Researcher: The target is a resolvase/recombinase from Enterobacterales: MALLGYARVSTSQQKLDIQIASLKQAGVREDRIFTDKMTGKTDDREGLKKLLARAERDDTIICTKMDRLGRNTADMIKIVDNCYKKGIPLRFLDNHLSTEGIAESI

The starting nanobody, numbered sequentially along its chain, is: EVQLQESGGGLVQAGGSLRLSCAASGSISNYDIMGWYRQAPGKQREVVAVIKSDGITDYVDSVKGRFTISRDNAKNTVYLQMNSLKPEDTAVYYCNVIRLRRYVRREWGKGTLVTVSS

Structure prediction before any mutation:
């Protein structure tokens, strides 16, 4: 049951380093932090793909904000749903949000 | 806990239009994301369209330009206008609201069937 981190920015290495520092402060080992930068017009998310391939049931994925996970809200919801199905909790540091104990109506 | 009830489904010929409504039993202004999902026979439920509390909308590629999500906070209702319908759009459509507080909370409607005949 590992803590895995994800950080993403559009262009700024300084903003990326701030996210990485926040993840380390939350207890994520540096070698378990996956990163992406948007490079111009591409949306290739190699870091996220590697993270999702490595993550196993009962691992926890930590990001600073939800909008780091997806290109838009629909994409983010797909990612959250996939992690939920696999038993992988997500935590978002900036607004203290967690998918642990997710409640759904029937 | 908000209860959601969809309406507006039915049988329509390809190229036709339908407008779905999702009435909530309470205020939807407390929710961060509202949306429509669909489940075709033998397939998993998938997101179709979402609208955030700030009014920003997003769509899956298969419905862009044909479907429009909107809401009326005074009526606590979310709408899905579906134009240029195709047989591939045949599914049970569910509305959903998501609250992003300490824990993610989602409330689902009971669904409304849309059948598009060729």
């Amino acid at each position: 049951m590992a803590l895995l981190g994800y950080a993403r920015v559009s262009t700024s290495q300084q903003k990326l380093d701030i996210q990485i520092a926040s993840l380390k402060q939350a207890g994520v080992r540096e070698d378990r932090i996956f990163t992406d930068k948007m490079t111009g017009k591409t949306d290739d998310r190699e870091g996220l793909k590697k993270l999702l391939a490595r993550a196993e049931r009962d691992d926890t994925i930590i990001c600073t904000k939800m909008d780091r996970l997806g290109r838009n809200t629909a994409d983010m919801i797909k990612i959250v749903d996939n992690c939920y199905k696999k038993g992988i909790p997500l935590r978002f540091l900036d607004n203290h949000l967690s998918t642990e104990g997710i409640a759904e109506s029937i | 806990e908000v209860q959601l009830q969809e309406s507006g489904g039915g049988l329509v010929q390809a190229g036709g239009s339908l407008r779905l409504s999702c009435a909530a039993s309470g205020s939807i202004s407390n929710y961060d994301i509202m949306g429509w999902y669909r489940q075709a026979p033998g397939k998993q439920r998938e997101v179709v369209a979402v609208i955030k509390s700030d009014g920003i909308t997003d769509y899956v590629d298969s419905v862009k330009g044909r479907f429009t999500i909107s809401r009326d906070n005074a009526k606590n209702t979310v709408y899905l206008q579906m134009n240029s319908l195709k047989p591939e759009d045949t599914a049970v459509y569910y509305c959903n609201v998501i609250r992003l507080r300490r824990y993610v909370r989602r409330e689902w409607g009971k669904g409304t069937l849309v059948t598009v005949s060729s």

Modeller: Every structure and effect on binding here is a computed prediction, not a measurement.

Researcher: What happens with D to N at position 58, in CDR2, plus L to M at position 100, in CDR3?

Modeller: The mutant ranks about the same, so neither edit is kept. N58 preserves the aspartate's hydrogen bonds to target T73, suggesting the charge is dispensable. M100, like the leucine, rests against target M66 and L97.

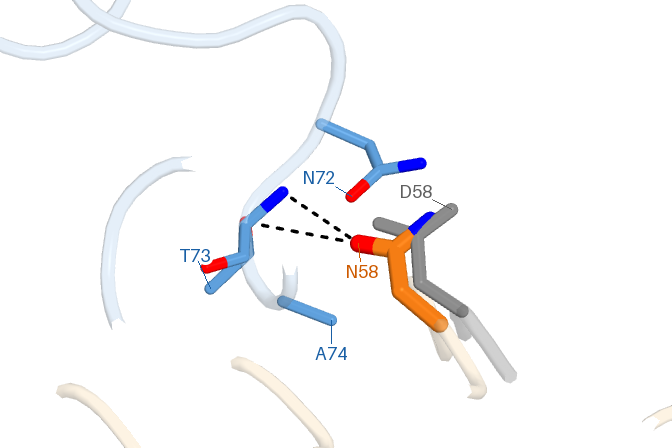
D to N at position 58 beside target N72, T73 and A74, with the old side chain gray, the new orange and target residues blue. Dashes in these pictures mark polar contacts in a single prediction; the text follows the consensus of the predictions, so the two can differ.

Researcher: And R to S at position 106, in CDR3?

Modeller: The modelled interface deteriorates sharply. The arginine forms salt bridges with target D81 and E104, which serine probably cannot reach, and the mutant has no reliable placement on the target.

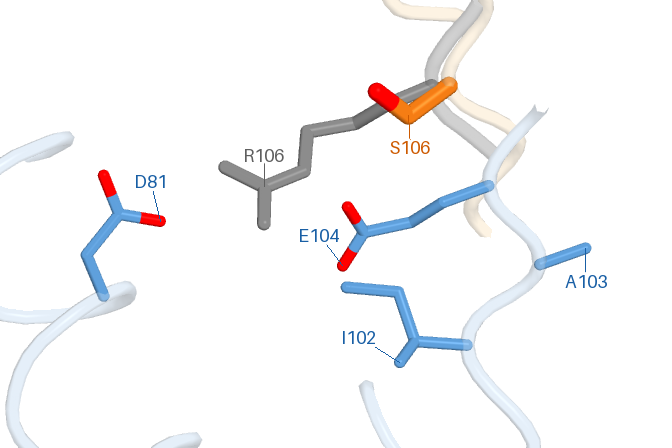
R to S at position 106, overlaid on the earlier pose, near target D81, I102, A103 and E104.

Researcher: What about I to S at position 33, in CDR1?

Modeller: That is predicted to impair binding severely. The isoleucine leans on target T73, and with serine the docking becomes uncertain. A small polar group may be a poor substitute for that nonpolar surface.

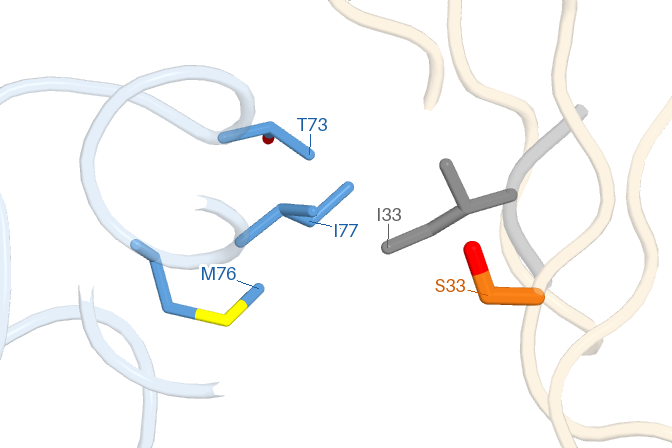
I to S at position 33, near target T73, M76 and I77.

Researcher: Suppose L to M at position 100 comes with V to M at position 104, both in CDR3.

Modeller: The modelled interface improves, making this the best design so far. M100 keeps the leucine's partners. M104 retains the backbone hydrogen bond to target S98 and the contact with T99, but trades L97 and I102 for V80. Its longer reach may help, though neither edit is tested alone.

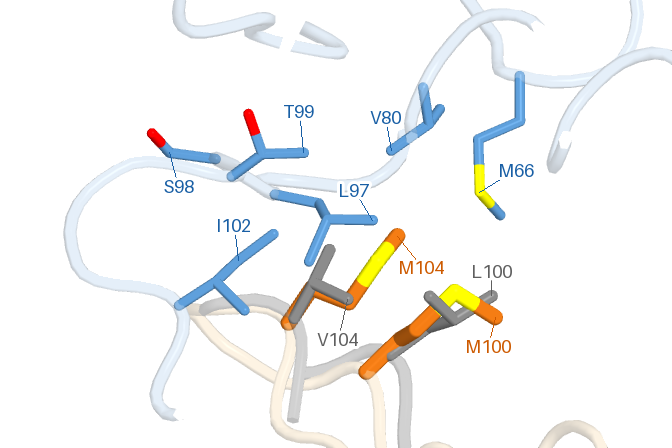
V to M at position 104 and L to M at position 100, among target M66, V80, L97, S98, T99 and I102.

Researcher: How does Y to D at position 103, in CDR3, fare with R to I at position 106?

Modeller: It ranks far worse, and no dependable binding arrangement emerges. The edits remove a ring lying against target S98 and the arginine that pairs with target D81 and E104. Either loss could be responsible.

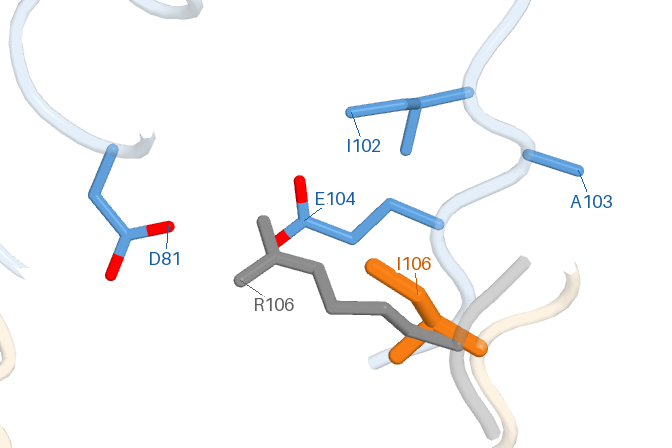
R to I at position 106, overlaid on the earlier pose, near target D81, I102, A103 and E104.

Researcher: What does E to T at position 107, in CDR3, do?

Modeller: It is predicted to boost binding and is carried forward. The glutamate only grazes target S105, whereas threonine hydrogen-bonds to it. Binder M104 loses target V80, but both M104 and R106 gain backbone hydrogen bonds to target A103. The shorter side chain may let the loop settle closer.

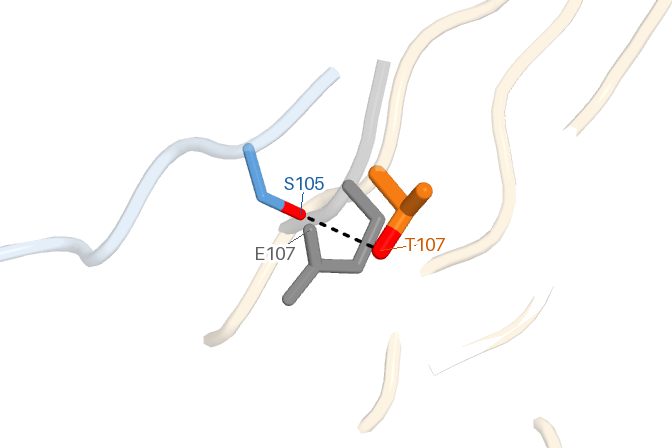
E to T at position 107, beside target S105.

Researcher: With that threonine present, what about R to S at position 106?

Modeller: The mutant ranks worse, although this time it holds a pose. The salt bridges to target D81 and E104 disappear, as do this residue's backbone bonds to A103 and S105. Serine merely brushes E104, again apparently too short.

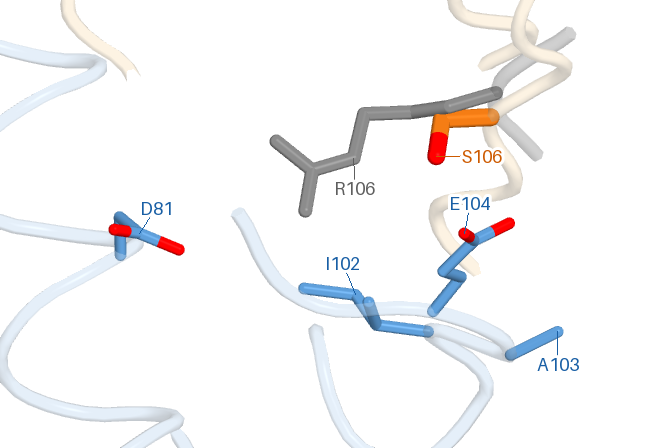
R to S at position 106, near target D81, I102, A103 and E104.

Researcher: And I to V at position 33?

Modeller: Predicted binding is essentially unchanged, so isoleucine stays. Valine gives up target I77 but still touches T73. Given the serine result, a branched nonpolar side chain seems to be enough here.

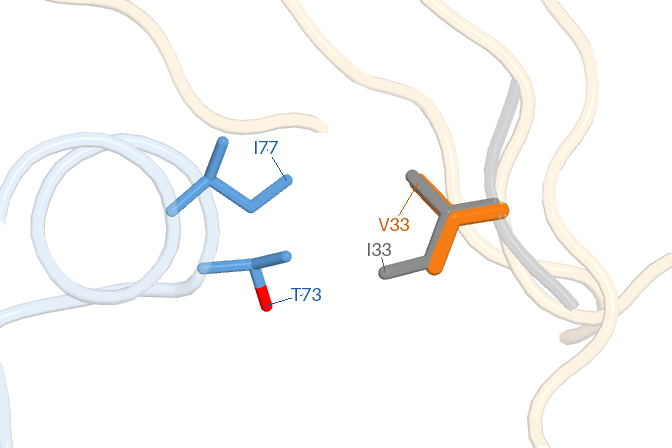
I to V at position 33, beside target T73 and I77.

Researcher: What comes of M to T at position 104?

Modeller: The modelled interface deteriorates greatly, leaving no trustworthy pose. In the best design so far, methionine lies against target I102 and bonds through its backbone to A103. Threonine is shorter and more polar, probably a poor match for that nonpolar neighbour.

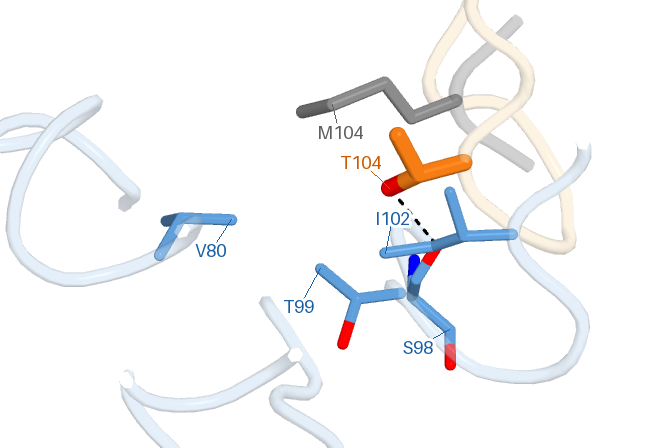
M to T at position 104, near target V80, S98, T99 and I102.

Researcher: How about R to S at position 102, in CDR3?

Modeller: It ranks level with the best design so far and is not adopted. Both residues bond backbone to backbone with target S98, which would explain why the side chain matters little.

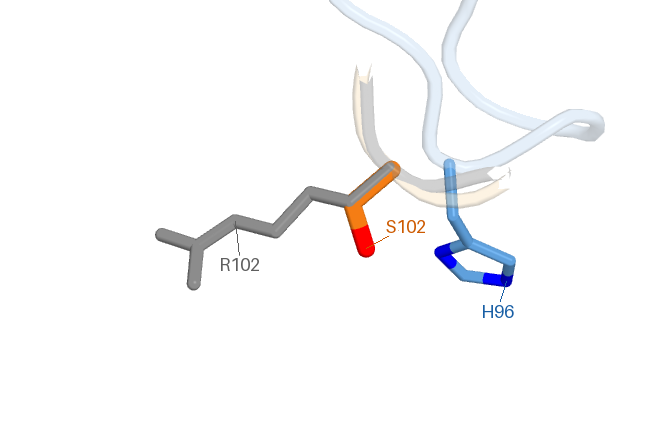
R to S at position 102, near target H96.

Researcher: And M to N at position 104?

Modeller: This is predicted to diminish binding. Asparagine touches target T99 instead of I102, while binder R102 and R106 lose backbone bonds to target S98 and A103, respectively. New contacts elsewhere do not compensate. The polar amide may unsettle the loop's pairing with the target.

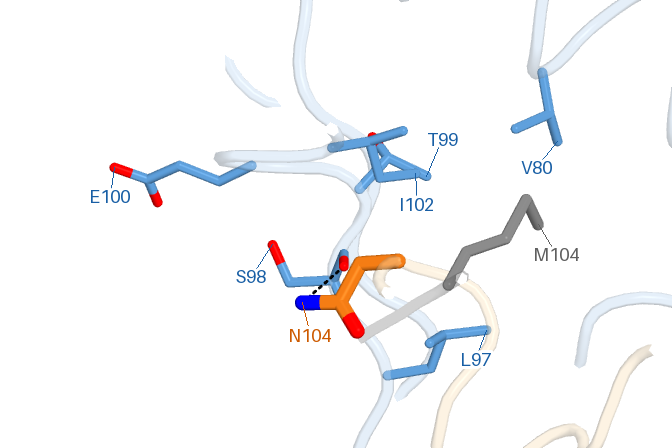
M to N at position 104, among target V80, L97, S98, T99, E100 and I102.

Researcher: What happens with R to Y at position 106?

Modeller: The mutant ranks far better and becomes the best design so far. The salt bridges go, but tyrosine hydrogen-bonds to target D81 and lies against I102. In the binder's framework, Y37 gains a hydrogen bond to D81, and R45 a backbone bond to target K85, while binder I33 and Y37 lose target I77. Positive charge is therefore unnecessary. What appears to count is reaching D81 with a polar tip, with the ring adding nonpolar contact.

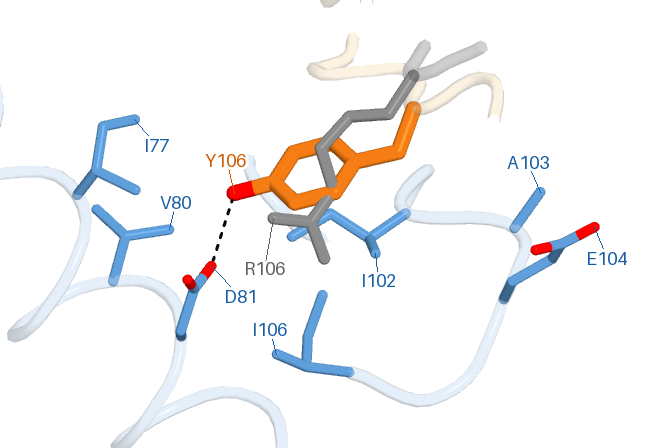
R to Y at position 106, among target I77, V80, D81, I102, A103, E104 and I106.

Researcher: What about Y to L at position 103?

Modeller: The modelled interface holds steady, and tyrosine is retained. Leucine loses target S98 but still covers E100 and G101, so an aromatic ring seems optional.

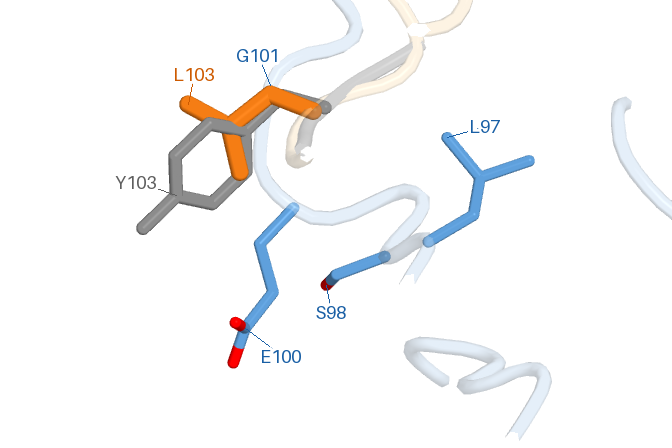
Y to L at position 103, near target L97, S98, E100 and G101.

Researcher: Take D to E at position 58 together with M to L at position 104.

Modeller: The pair is predicted to impair binding heavily, and the complex can no longer be placed with confidence. D58 hydrogen-bonds to target T73, and M104 now nestles among target M66, V80, L97 and T99. A longer acid or a branched side chain could disturb these fits, but the effects cannot be separated.

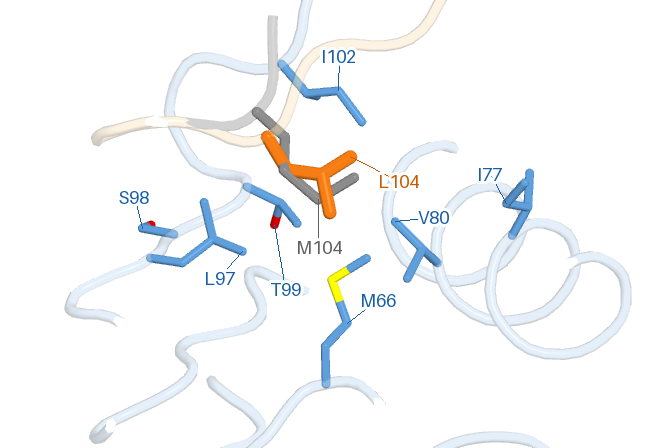
M to L at position 104, among target M66, I77, V80, L97, S98, T99 and I102.

Researcher: And R to G at position 105, in CDR3, with Y to G at position 106?

Modeller: That ranks much worse, and the nanobody docks differently. R105 only skims target G101, and its replacement skims D81 and Y84. G106 makes no lasting contact, forfeiting the tyrosine's hold on target D81 and I102. Adjacent glycines may also loosen the loop, so neither edit can take the blame alone.

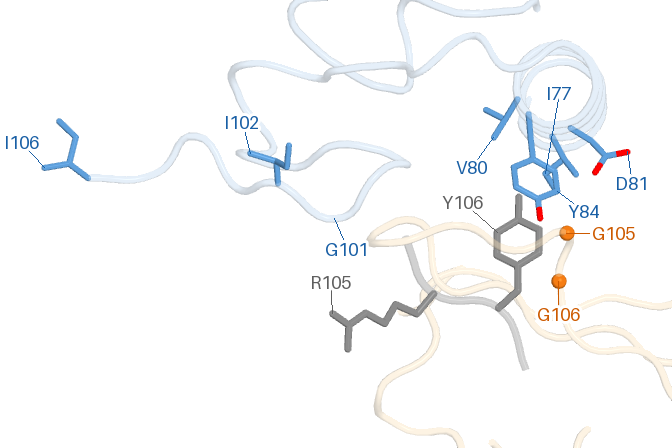
Y to G at position 106 and R to G at position 105, near target I77, V80, D81, Y84, G101, I102 and I106.

Researcher: What does M to I at position 104 do?

Modeller: The modelled interface deteriorates, so methionine stays. Isoleucine keeps the backbone bonds to target S98 and I102 and the contacts with M66 and L97, but exchanges V80 and T99 for F92, S98 and I102. These contacts alone do not explain the drop, though methionine's flexible, unbranched shape may fit better.

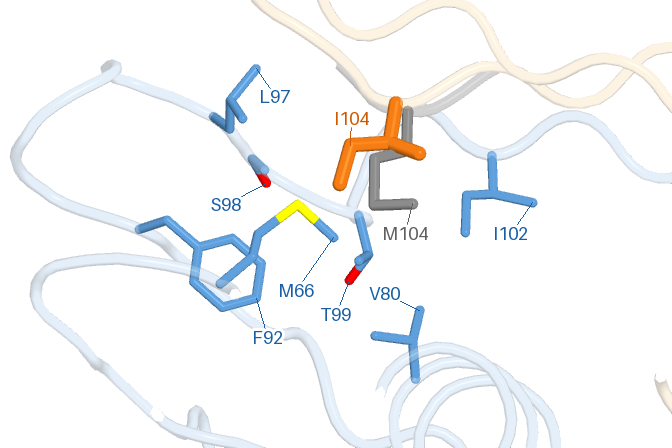
M to I at position 104, among target M66, V80, F92, L97, S98, T99 and I102.

Researcher: Which design is best overall?

Modeller: The one carrying L to M at position 100, V to M at position 104, R to Y at position 106 and E to T at position 107. It ranks far better than the start, with a confidently predicted interface: EVQLQESGGGLVQAGGSLRLSCAASGSISNYDIMGWYRQAPGKQREVVAVIKSDGITDYVDSVKGRFTISRDNAKNTVYLQMNSLKPEDTAVYYCNVIRMRRYMRYTWGKGTLVTVSS

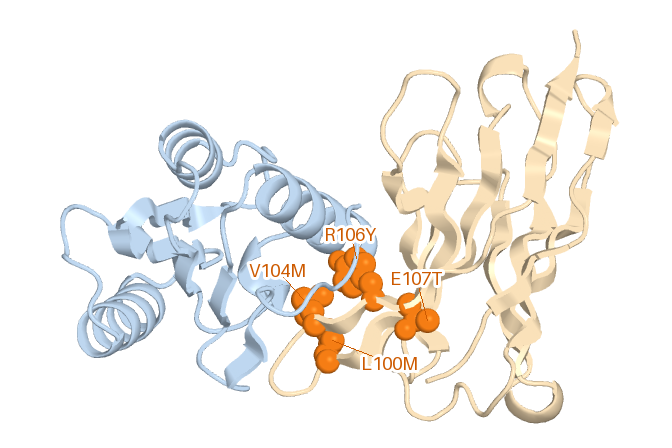
The final complex, with the target pale blue, the binder pale orange and side chains that differ from the start as orange spheres.

Researcher: What does this target want from a binder?

Modeller: The predictions favor a CDR3 that pairs its backbone with target S98 and I102 and sets nonpolar side chains against M66, V80 and L97. Methionine does best at binder position 104, with another beside it at 100. Position 106 favors tyrosine, which reaches target D81 while covering I102. Threonine is preferred to glutamate at 107, although its bond to target S105 does not persist in the final model.

Around the target's helix, binder D58 hydrogen-bonds to T73, V47, V50 and V60 supply nonpolar contact, and Y37 and Q44 hydrogen-bond to D81 and K85, respectively. Position 33 favors isoleucine or valine, while 102 tolerates serine and 103 leucine.

The predictions argue against serine at 33 or 106, and against threonine, asparagine or isoleucine at 104. Glutamate at 58, aspartate at 103, leucine at 104, isoleucine at 106 and glycine at 105 or 106 are suspect, but appear only in paired edits.